Biochemist: This site asks a binder to cover a strip of leucines and aromatic rings while satisfying the arginines and glutamates along its edges. The target is ribosomal RNA large subunit methyltransferase H from Thermoanaerobaculum.

Its sequence is: MRQVKLLYVGARPEAQWEALCQLYRERLQRFLHWQERRLPLAPGRKEDPKGALAREAKAILRELGERERVVALDERGTEWSTEELASFLHVHLPLGPLTFVIGSDLGLHPEVLERAQVRWSLTRLTLPHELARLLVMEQLYRALDLLAGGSYHRAKV

The starting design, a 63-residue minibinder, is: SEEEEDELIMEILFKILTEEFPPTKEAVEELQKAKDTGDLQKFLDAAIQIYKAYKELMRRLGQ

How do the two meet?

Structural biologist: Every structure and outcome I describe is a computed prediction, plausible but unverified by measurement. The binder's first helix lays Ile9, Leu13 and Ile16 against the target around Trp17 and Leu20, while its Glu5 and Asp6 pair with target Arg27. Its third helix sets Leu44 and Ile48 on target Leu135, and Tyr51 on target Pro128.

Biochemist: Would I12R/E20Q/M58K be worth keeping for binding?

Structural biologist: Yes, predicted binding improves, and this becomes the running best. Binder Glu20 sits near the like-charged target Glu14, whereas neutral Gln20 hydrogen-bonds to target Glu14 and Trp17. Binder position 12 trades packing on target Leu20 for a hydrogen bond to the Ala19 backbone, and binder Phe21 gains contact with target Pro128. Position 58 makes no lasting contact either way. Relieving the repulsion plausibly helps, but no change is isolated.

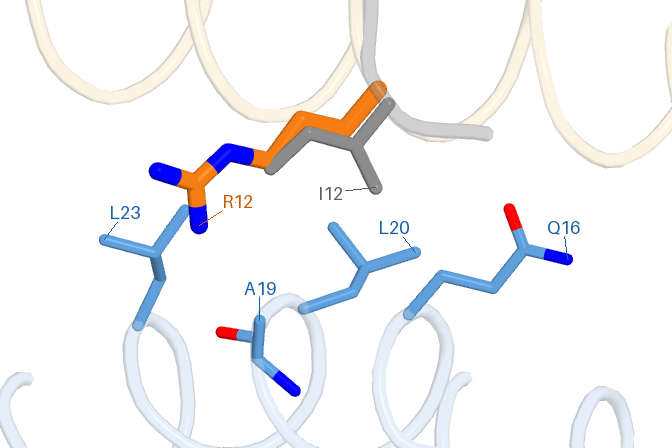
I12R near target Gln16, Ala19, Leu20 and Leu23, with the old side chain gray, the new one orange and target residues blue. Each close-up shows one of several predicted models, with close polar atoms joined by dashes; only those that persist from model to model count as bonds in the text.

Biochemist: Does Y51E improve binding?

Structural biologist: No, predicted binding is far worse. In the running best, Tyr51 rests on Leu127 and Pro128 in a target loop; with glutamate, the binder cannot be placed reliably. A carboxylate is presumably a poor substitute for a ring against those nonpolar side chains.

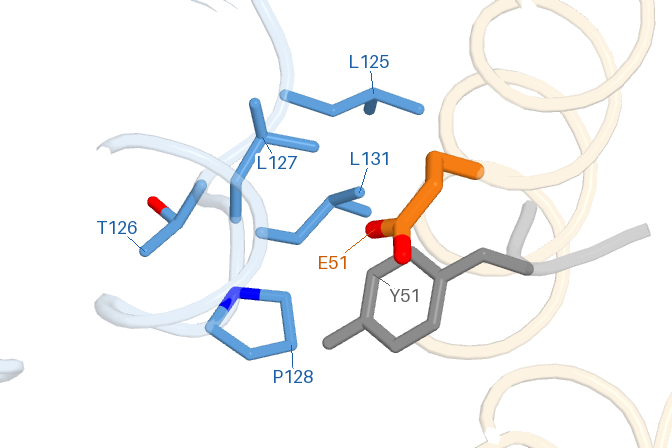
Y51E beside target Leu125, Thr126, Leu127, Pro128 and Leu131.

Biochemist: Does E5D/I9V/Y51W make this a weaker binder?

Structural biologist: Yes, it is predicted to be much weaker, with no dependable bound arrangement. Binder Glu5 forms salt bridges with target Arg27 and Arg30, and binder Ile9 nestles among target Leu20, Leu23 and Tyr24. Both replacements keep the chemistry but shorten the reach, while tryptophan enlarges the ring at position 51. Any of these could spoil the fit.

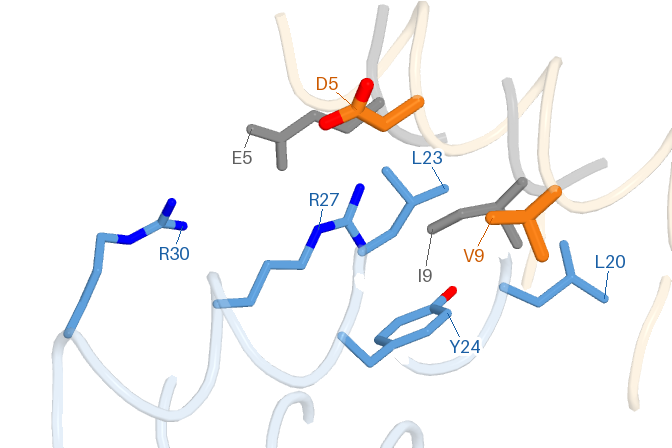
I9V and E5D with target Leu20, Leu23, Tyr24, Arg27 and Arg30.

Biochemist: What happens when the binder carries E2L/Q20M/Q41Y?

Structural biologist: Modelled binding deteriorates sharply, and the binder's position becomes uncertain. Near the start of the first helix, Glu2 hydrogen-bonds to target Tyr141, while Gln41 on the third lies against target Arg142. Leucine and methionine cannot supply the side-chain hydrogen bonding of Glu2 and Gln20, and tyrosine adds bulk, though I cannot apportion the loss.

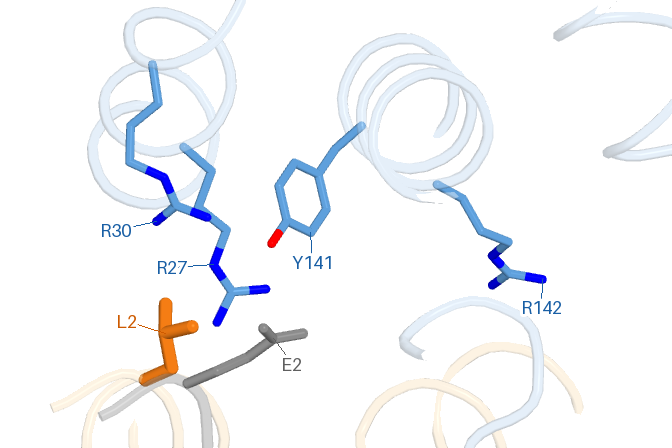
E2L near target Arg27, Arg30, Tyr141 and Arg142.

Biochemist: If L8F/L40F/Y51K were adopted, would it be worth keeping?

Structural biologist: No, computed binding declines steeply, and no clear complex emerges. Binder Leu8 touches target Leu23, while Leu40, on the third helix, only grazes target Tyr24, Arg27 and Glu138. Phenylalanines might crowd those spots, but losing the Tyr51 ring to a charged chain could be explanation enough.

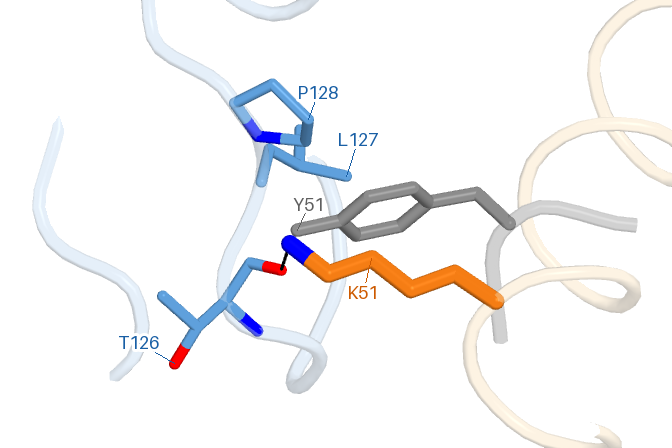
Y51K beside target Thr126, Leu127 and Pro128.

Biochemist: Does Y51Q alone improve binding?

Structural biologist: No, it makes predicted binding much worse, leaving no trustworthy placement. Glutamine is neutral, so charge alone cannot account for the losses at binder position 51. I infer that tyrosine's broad face against target Leu127 and Pro128 matters.

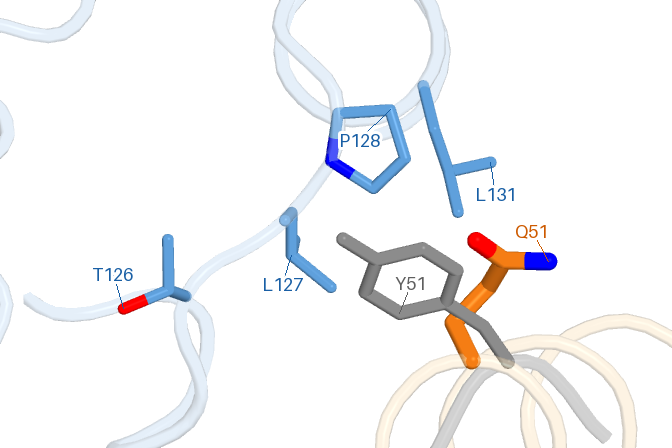
Y51Q with target Thr126, Leu127, Pro128 and Leu131.

Biochemist: I wonder whether E2W/D6S/L40V weakens the binder.

Structural biologist: Yes, greatly, in the prediction. Binder Asp6 forms a salt bridge with target Arg27, which serine cannot do, and tryptophan replaces the acid that engages target Tyr141. Valine also shortens position 40. Removing negative charge beside an arginine-rich edge seems costly, but the variant's geometry is too uncertain to confirm that.

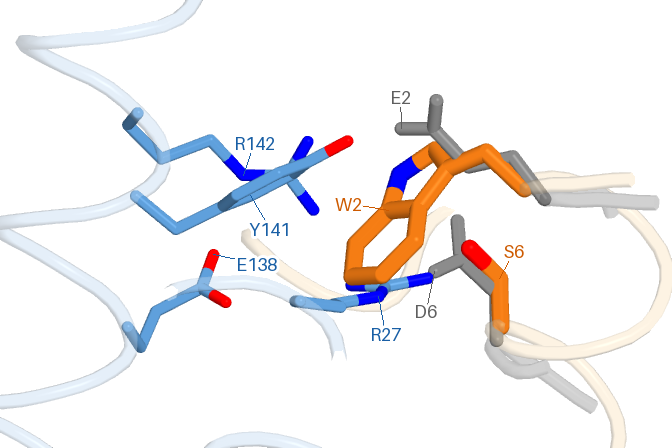
E2W and D6S, laid onto the earlier design's pose, near target Arg27, Glu138, Tyr141 and Arg142.

Biochemist: What happens to binding with I9Y/L40E/Y51L?

Structural biologist: It is expected to fall a long way, and the model finds no convincing fit. Tyrosine may be too large for the hydrophobic spot that binder Ile9 fills, Glu40 would bring an acid near target Glu138, and Leu51 stays nonpolar but loses the ring. Each is a possible cause.

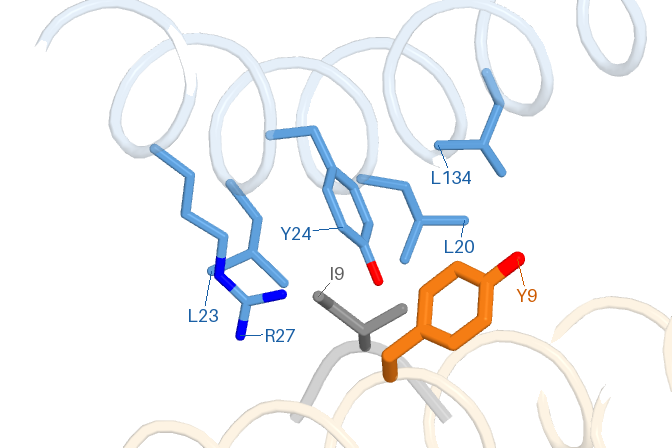
I9Y among target Leu20, Leu23, Tyr24, Arg27 and Leu134.

Biochemist: Would L13M/I16V/F21L be worth adopting?

Structural biologist: No, predicted binding drops heavily, with no settled binding mode. Binder Leu13 contacts target Trp17, Leu20 and Leu134; binder Ile16 meets target Gln16 and Trp17; and Phe21, in the loop after the first helix, covers target Pro128. The replacements are all hydrophobic, which suggests that this surface needs particular shapes too.

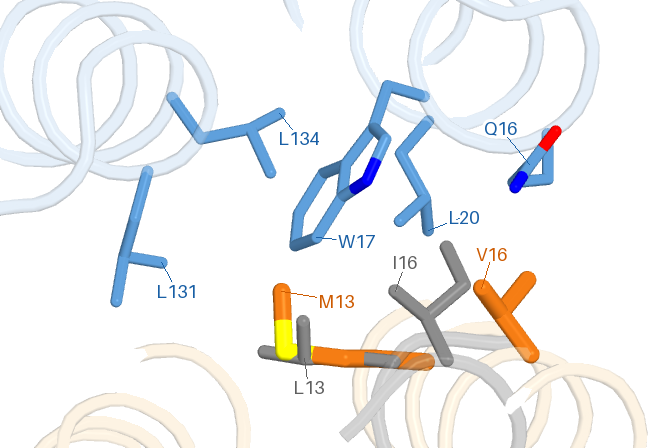
L13M and I16V with target Gln16, Trp17, Leu20, Leu131 and Leu134.

Biochemist: Does L8P/R12K/L40M improve binding?

Structural biologist: No, modelled binding is far worse, and the new contacts cannot be read reliably. Proline replaces the leucine lying on target Leu23 and, lacking a backbone amide hydrogen, may disrupt the binder's first helix. Lysine might also lose Arg12's hydrogen bond to target Ala19. Methionine's effect at the loosely engaged position 40 cannot be separated from these.

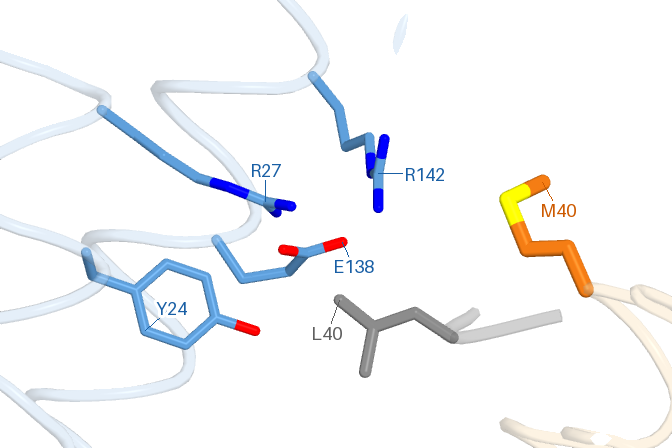
L40M, laid onto the earlier design's pose, near target Tyr24, Arg27, Glu138 and Arg142.

Biochemist: Is the binder weaker with D6T/Q20V/F21S?

Structural biologist: Yes, it is computed to be much weaker, without a well-defined complex. Threonine lacks the charge to pair with target Arg27, valine's side chain cannot hydrogen-bond to target Glu14 or Trp17, and serine offers little cover for target Pro128. The damage may be spread across the interface.

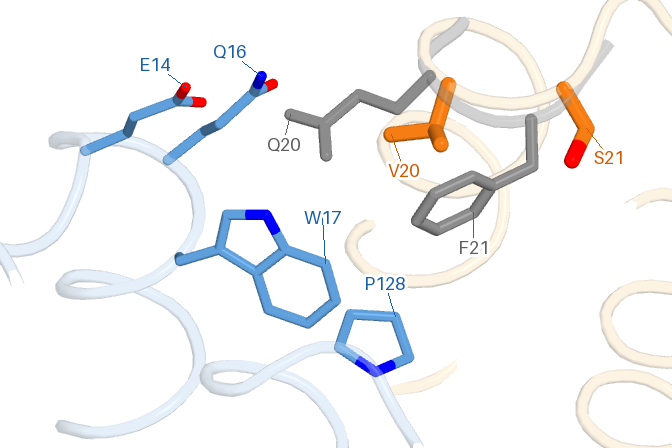
Q20V and F21S, laid onto the earlier design's pose, with target Glu14, Gln16, Trp17 and Pro128.

Biochemist: What happens when the binder carries E19K/V28T/T37S?

Structural biologist: Predicted binding improves, and these changes join the running best. Binder Glu19 only brushes target Gln16, and Lys19 has no persistent partner. Positions 28 and 37, on the second helix, make no steady target contact before or after. The contacts do not explain this gain.

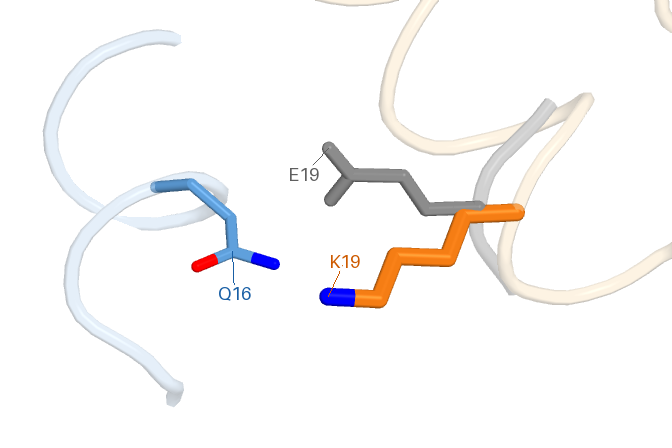
E19K near target Gln16.

Biochemist: Would E11K/P23S/I50Y be worth keeping?

Structural biologist: Yes, modelled binding improves greatly, making this the running best. Binder position 11 is in the first helix, 23 in a loop and 50 in the third helix, and none engages the target consistently with either residue. An effect on the binder's fold or overall charge is conceivable, but the contacts offer no explanation.

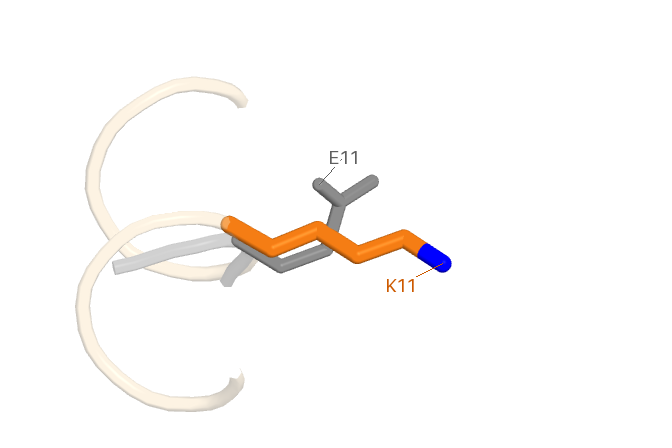
E11K, with no target residue close enough to be drawn.

Biochemist: Does D6Y/Q20A/L44R improve binding?

Structural biologist: No, predicted binding is far worse, and the binder sits differently. Binder position 6 gives up salt bridges with target Arg27 and Lys156 to lie on Leu125. Position 20 loses its hydrogen bond to target Trp17 and merely skims Leu20 and Leu23. Position 44 leaves target Leu135 and Glu138 for Pro128, Leu131 and a salt bridge with Glu130. The new contacts apparently do not compensate for the old arrangement.

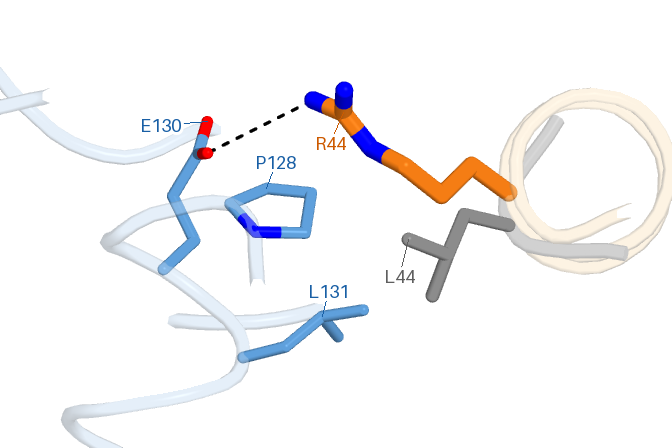
L44R near target Pro128, Glu130 and Leu131, with the earlier binder laid onto the variant's pose.

Biochemist: Does L40I make this a weaker binder?

Structural biologist: It is predicted to be stronger, in fact, and becomes the running best. Binder Leu40 makes only glancing contacts, including one with target Tyr152, whereas Ile40 packs against that ring. Binder Gln41 also gains packing on Tyr152, and Glu2 on target Arg27. Since the two side chains are isomers, branching closer to the backbone probably gives the better fit.

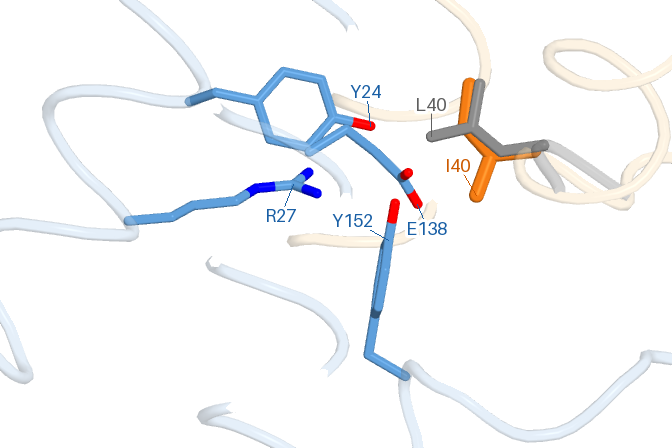
L40I among target Tyr24, Arg27, Glu138 and Tyr152.

Biochemist: What happens to binding with Q20N/Q41N/D45E?

Structural biologist: Computed binding deteriorates badly. Binder Asn20 loses the hydrogen bonds to target Glu14 and Trp17. Asn41 retains its hold on target Arg142 but loses both the packing on Tyr152 and the hydrogen bond to its backbone. Position 45 has no regular contact either way. Asparagine is one methylene shorter than glutamine, so insufficient reach is a likely cause, at either position or both.

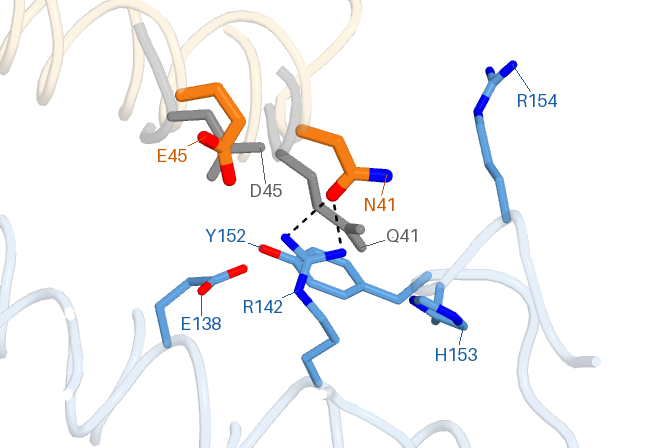
Q41N and D45E with target Glu138, Arg142, Tyr152, His153 and Arg154.

Biochemist: Which design is best overall?

Structural biologist: The one carrying I12R/E20Q/M58K, E19K/V28T/T37S, E11K/P23S/I50Y and L40I. It is predicted to bind far better than the start, and its interface is modelled with confidence.

Its sequence is: SEEEEDELIMKRLFKILTKQFPSTKEATEELQKAKDSGDIQKFLDAAIQYYKAYKELKRRLGQ

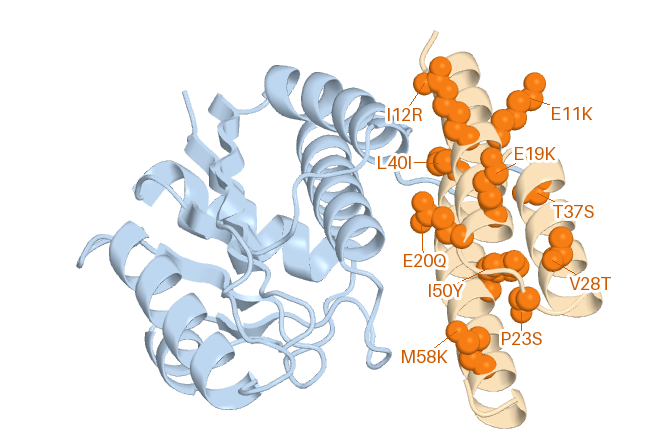
The whole final complex, with the target pale blue, the binder pale orange and side chains that differ from the start as orange spheres.

Biochemist: So what does this target want from a binder?

Structural biologist: The predictions favor a closely fitted hydrophobic center. Binder Ile9, Leu13 and Ile16 cover the target helix from Gln16 to Tyr24, Leu44 and Ile48 meet target Leu135, and Phe21 and Tyr51 cover the target loop around Pro128. Single changes give the clearest support to tyrosine at binder position 51 and to isoleucine at 40, against target Tyr152.

Around that center, they favor acids at binder positions 2, 5 and 6, facing target Arg27 and its neighbor Arg30. They also favor glutamine at 20, reaching target Glu14 and Trp17, and at 41, reaching target Arg142 and Tyr152. These preferences come from combined changes, so each is less certain.

They argue against stripping those acids, shortening the glutamines, putting charge into the hydrophobic center or placing proline in the first helix. Even conservative swaps in the center deserve caution, while positions away from the interface can still offer predicted gains.